Researcher: How does an antibody grip a loop where acidic side chains sit right beside exposed hydrophobic ones? That is the problem at this site on a DUF1310 family protein from Streptococcus.

The target sequence is: MKLFLWILVGFLFFNSLSDRKKVKQLQARVKKLQKTTKGENQMSVLLKELIGSKAKIRFDEEFSIAYEYTILAVDEEWVKISRELANGEIETKLVRVDNIIDLSF

The starting Fv is: VH: EVQLVQSGAEVKKPGESLKISCKGSGYGLNDLVIGWVRQMPGKGLEWMGLIDVQESVTEYSPSFQGQVTISADKSITTAYLQWSSLKASDTAMYYCARVYRKRGGALDSWGQGTLVTVSS VL: DIVMTQTPLSSPVTLGQPASISCRSSQSFSSEKSLRYLSWLQQRPGQPPRLLIYEVSKRFSGVPDRFSGSGAGTDFTLKISRVEAEDVGVYYCMQTLQYPLTFGGGTKVEIK

Modeller: The acidic stretch is D60, E61 and E62, followed by hydrophobic F63 and I65, with R58, Y67 and R83 on strands. Target residues carry no prefix, while H: and L: mark the heavy and light chains, each numbered sequentially. All structures and binding outcomes here are predictions, with no affinity measurements behind them.

Researcher: H:V57 in CDR-H2 rests against Y67. Would the mutant with V to I at position H:57 bind more weakly than the starting design, or more strongly?

Modeller: More weakly, the prediction says. Isoleucine still meets Y67, so its extra carbon may simply fit less well beside the ring. The start remains our working design.

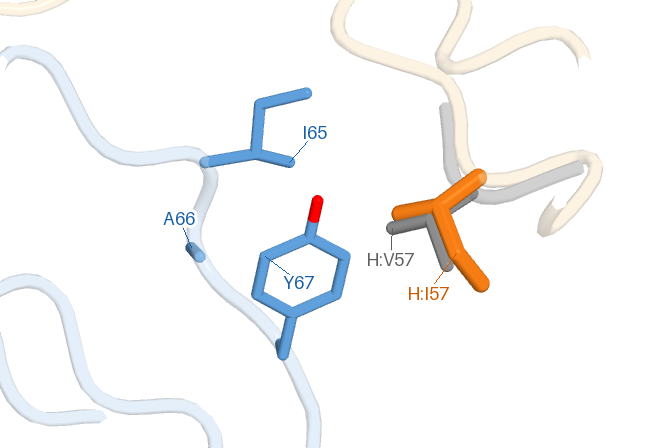
V to I at position H:57 near I65, A66 and Y67, with the old side chain gray, the new one orange and target residues blue. Dashes in these pictures mark polar contacts in a single prediction; the description keeps to bonds found in a majority of the models.

Researcher: H:Y100 in CDR-H3 and L:K58 in CDR-L2 make no lasting target contact. Weaker or stronger: the binder with Y to D at position H:100 and K to N at position L:58?

Modeller: Neither, as modelled. The new residues also fail to engage the target, which probably explains it. Both substitutions are dropped.

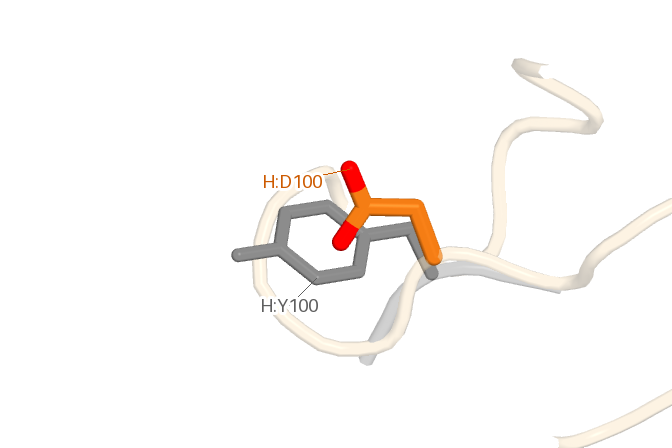
Y to D at position H:100, with no target residue near enough to show.

Researcher: L:Y37 in CDR-L1 hydrogen-bonds to the E62 backbone and lies against E62 and F63. Is binding better after Y to R at position L:37, or not?

Modeller: Better, yes, by prediction, and L:R37 enters the working design. Arginine hydrogen-bonds to the backbone of E61. My inference is that this stretch of backbone suits a hydrogen-bond donor without tyrosine's bulky ring.

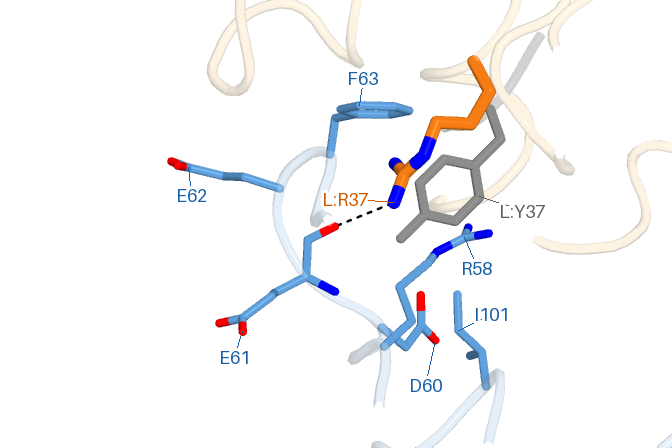
Y to R at position L:37, with target residues including D60, E61, E62 and F63.

Researcher: L:L97 in CDR-L3 hydrogen-bonds to R58 through its backbone. Up, down, or flat: binding after L to W at position L:97?

Modeller: Flat, as computed, so leucine stays. Tryptophan makes the same bond, and a main-chain contact plausibly cares little about the side chain.

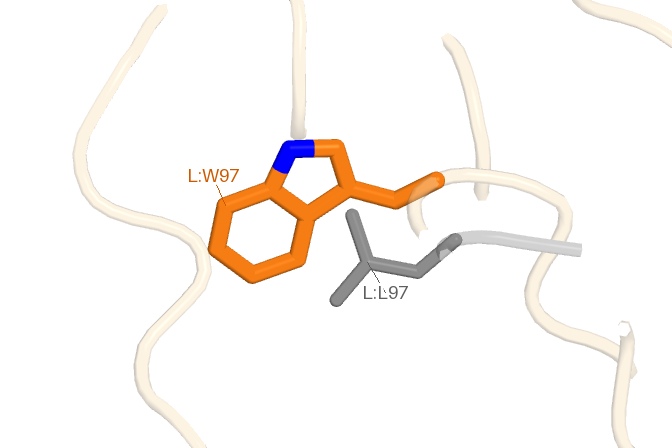
L to W at position L:97, with no target residue close enough to draw.

Researcher: H:G105 in CDR-H3 grazes F63, and L:L101 in CDR-L3 sits against it. With G to A at position H:105 and L to I at position L:101, is the mutant a stronger or weaker binder than the working design?

Modeller: Neither; it is predicted to be about on par and is set aside. H:A105 has no persistent contact, and L:I101 still meets F63. Elsewhere, H:E55 reaches L85, while H:E59 forms a salt bridge with R58 and touches I65. The contacts don't explain why these additions bring no gain.

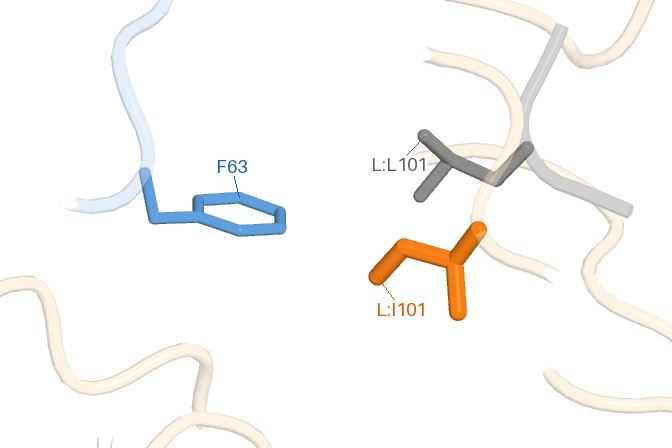
L to I at position L:101, beside F63.

Researcher: L:K58 and L:F60 in CDR-L2 have no stable hold on the target. Would K to N at position L:58 with F to A at position L:60 weaken binding, or strengthen it?

Modeller: Probably neither; the predictions are roughly equal. The replacements don't engage the target either, suggesting that these positions lie outside the interface. Neither is kept.

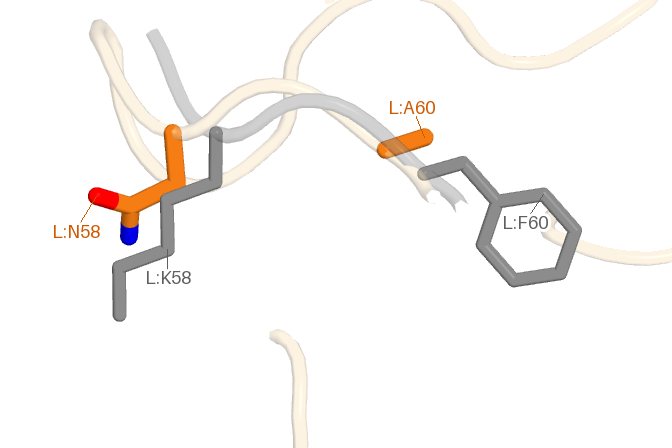
K to N at position L:58 and F to A at position L:60, with no target residue in range.

Researcher: L:R37 bonds to the E61 backbone, and the L:L97 backbone bonds to R58. Weaker or stronger: R to Q at position L:37 with L to I at position L:97?

Modeller: Neither, by prediction, so the working design stands. Glutamine bonds to the E62 backbone, while isoleucine only brushes R58. L:R36 now leans on E62, but L:E55 brings a like charge near that residue. These effects may offset each other, though the result hints that L:37 need not be positive.

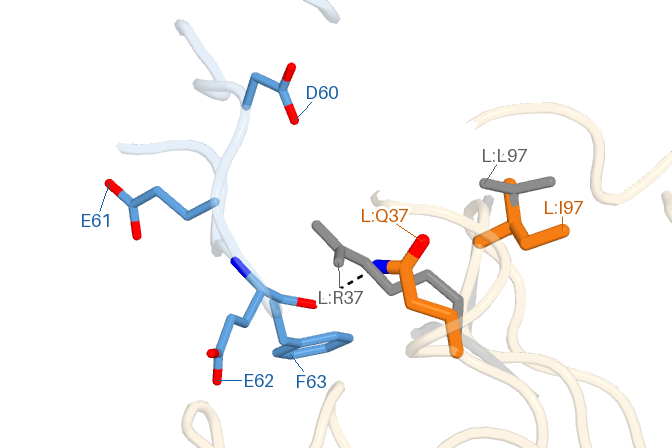
R to Q at position L:37 and L to I at position L:97, with D60, E61, E62 and F63.

Researcher: H:L50 in CDR-H2 covers F63 and I65. L:Y99 in CDR-L3 lies against R58 and F63 and bonds to the S64 backbone. Is binding better after L to I at position H:50 and Y to R at position L:99, or not?

Modeller: Not better; it is modelled as about unchanged, and neither is adopted. H:I50 keeps both contacts. L:R99 retains F63 and S64 but puts a positive charge near R58. H:E59 and framework residue H:K74 gain bonds to the backbones of A66 and A86 respectively, and L:R37 settles against E62. Repulsion may cancel those gains.

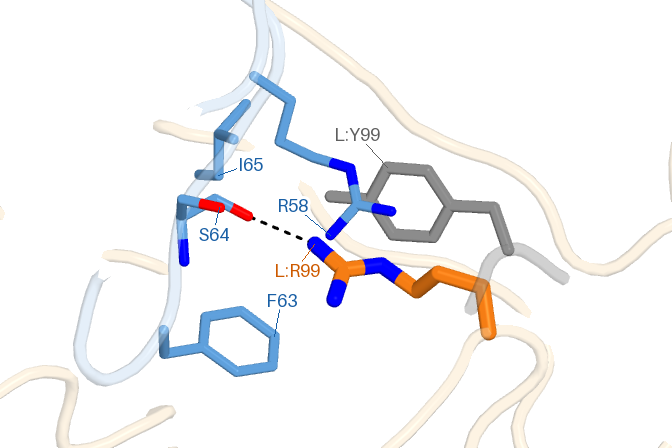
Y to R at position L:99, with R58, F63, S64 and I65.

Researcher: H:V99 in CDR-H3 presses on F63. Up, down, or flat: binding after V to T at position H:99?

Modeller: Flat, in the prediction, so valine stays. Threonine keeps the F63 contact, presumably because it has nearly the same branched shape despite its hydroxyl.

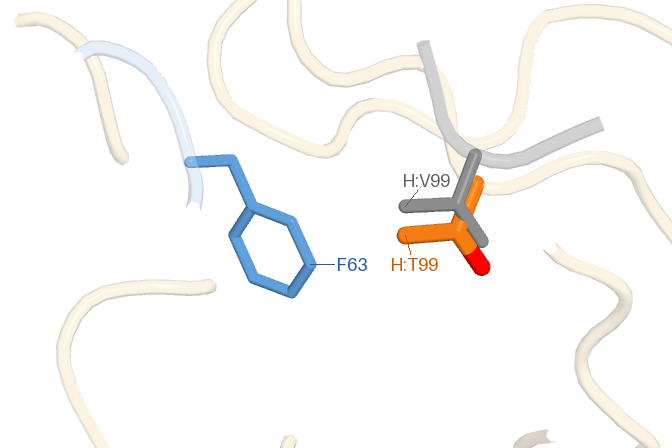
V to T at position H:99, beside F63.

Researcher: H:K102 in CDR-H3 lies along E62. Is the mutant with K to N at position H:102 a stronger or weaker binder than the working design?

Modeller: Neither; its computed binding is about level, and lysine is retained. Asparagine hardly reaches E62, so that contact and lysine's charge seem to contribute little.

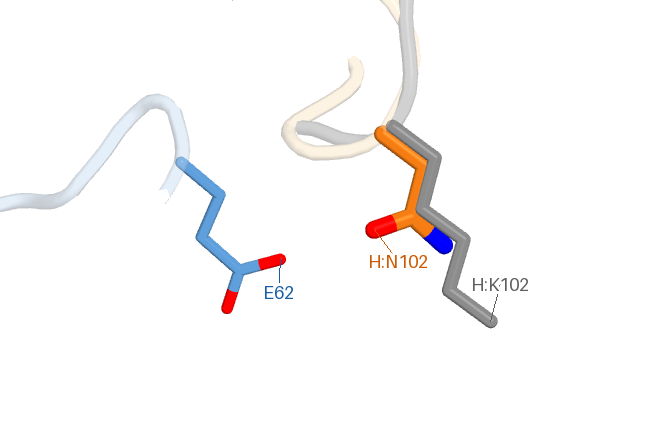
K to N at position H:102, near E62.

Researcher: L:Y99 still touches R58 and F63 and bonds to the S64 backbone. Would the mutant with Y to I at position L:99 bind more weakly, or more strongly?

Modeller: More strongly, the prediction says, and L:I99 joins the working design. Isoleucine gives up those contacts and merely grazes R58. Meanwhile H:E59 gains a salt bridge with R58, contact with I65 and a bond to the A66 backbone. A side chain shorter than tyrosine or arginine may leave room for H:E59. That bridge appeared earlier without benefit, however, so it is unlikely to be the whole explanation.

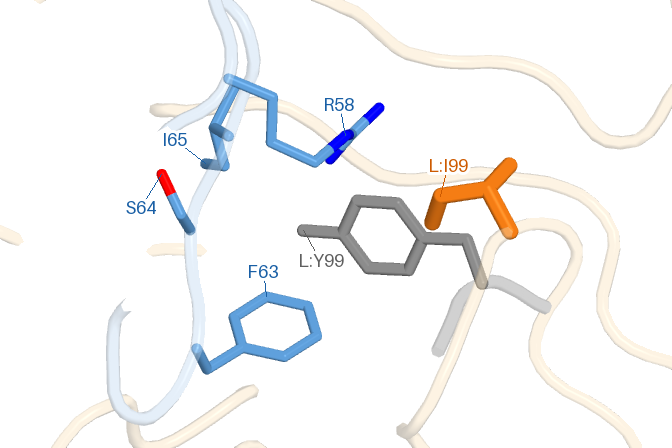
Y to I at position L:99, with R58, F63, S64 and I65.

Researcher: In this working design, H:K102 only skims E62. Is binding better after K to Y at position H:102, or not?

Modeller: No, it is predicted to be worse, so lysine stays. Tyrosine also just skims E62, and neighboring H:R101 loses its packing against F63. The large ring may disturb the loop while adding no useful contact.

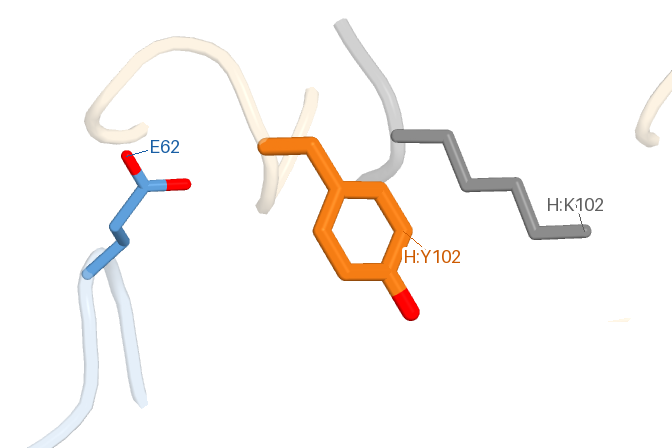
K to Y at position H:102, near E62.

Researcher: Starting from that same glancing contact with E62, is binding up, down, or flat after K to H at position H:102?

Modeller: Flat, as modelled, and histidine is not kept. It scarcely meets E62, and H:R101 again loses F63. That loss alone therefore cannot explain tyrosine's result; ring size may matter, but the contacts don't settle it.

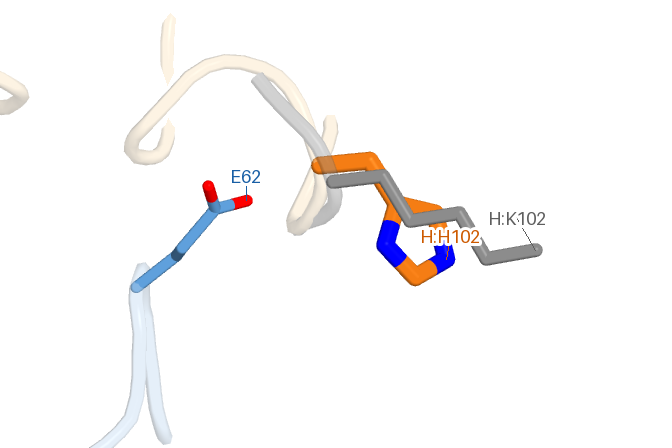
K to H at position H:102, near E62.

Researcher: L:R37 now bonds to the backbones of E61 and E62 and rests on E62. Is the mutant with R to H at position L:37 a stronger or weaker binder?

Modeller: Neither; it is expected to be about on par, so arginine remains. Histidine bonds to the E62 backbone, as glutamine does. Tyrosine makes that bond too, so shedding its ring may matter more than gaining a charge.

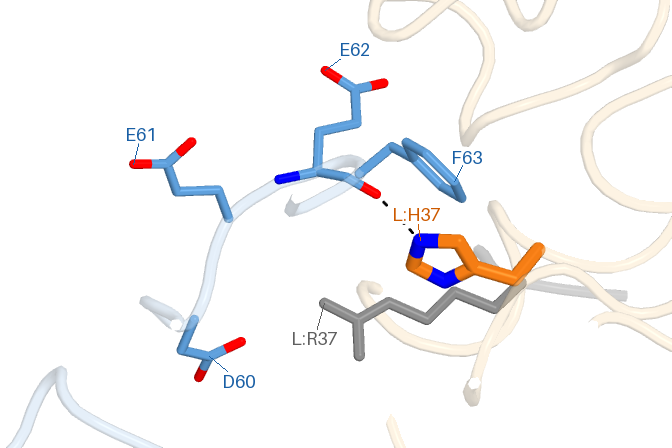
R to H at position L:37, with D60, E61, E62 and F63.

Researcher: In CDR-H3, H:V99 contacts F63, while H:G104 lightly brushes E62 and F63. Would V to I at position H:99 with G to Y at position H:104 give a weaker binder, or a stronger one?

Modeller: A stronger one, by prediction, and both are carried forward. H:I99 stays against F63, H:Y104 lies on E62, and H:R101 gains a salt bridge with E61. Fuller packing around the target loop may be the reason, but neither substitution can be credited alone.

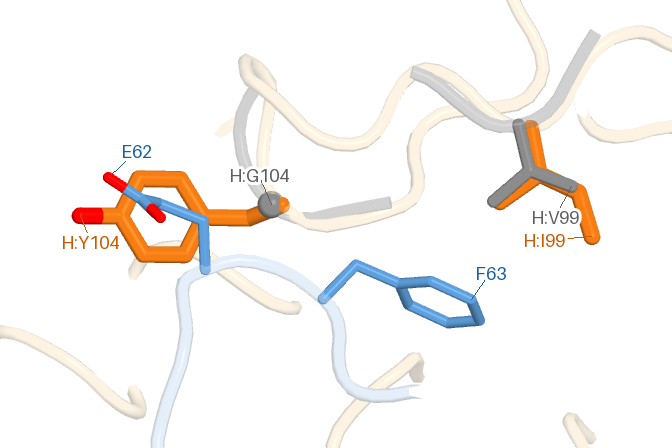
G to Y at position H:104 and V to I at position H:99, with E62 and F63.

Researcher: Which design is best overall?

Modeller: The one combining L:R37, L:I99, H:I99 and H:Y104. It is predicted to bind far better than the start, and its interface is modelled with confidence.

Its sequence is: VH: EVQLVQSGAEVKKPGESLKISCKGSGYGLNDLVIGWVRQMPGKGLEWMGLIDVQESVTEYSPSFQGQVTISADKSITTAYLQWSSLKASDTAMYYCARIYRKRYGALDSWGQGTLVTVSS VL: DIVMTQTPLSSPVTLGQPASISCRSSQSFSSEKSLRRLSWLQQRPGQPPRLLIYEVSKRFSGVPDRFSGSGAGTDFTLKISRVEAEDVGVYYCMQTLQIPLTFGGGTKVEIK

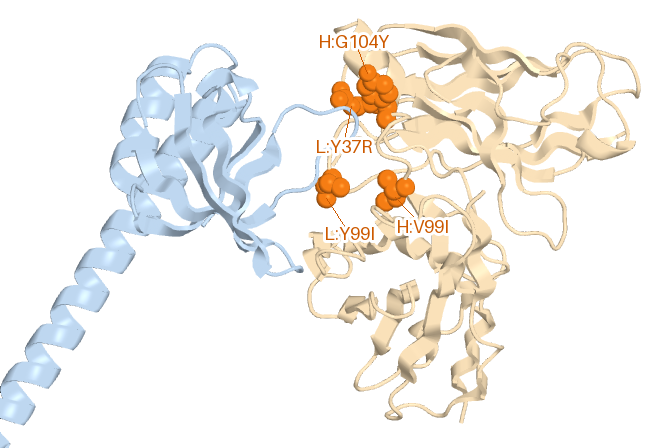
The final complex, with the target pale blue, the binder pale orange and side chains that differ from the start as orange spheres.

Researcher: What does this target want from a binder?

Modeller: The predictions favor hydrophobic cover for F63 and I65, from H:V33, H:L50, H:I99 and L:L101, helped by L:T96. Around that center they favor complementary charges: H:E55 with R83, H:E59 with R58, H:R101 with E61 and L:K33 with D60. Y67 takes hydrogen bonds from H:D52 and H:R101. Most of these positions are never varied, so their roles rest on modelled contacts.

The substitutions point to arginine or another polar donor in place of tyrosine at L:37, compact isoleucine at L:99, and isoleucine at H:99 together with tyrosine at H:104. The predictions disfavor isoleucine at H:57 and tyrosine at H:102, and show no gain from the changes at H:100, L:58 and L:60, which do not engage the target.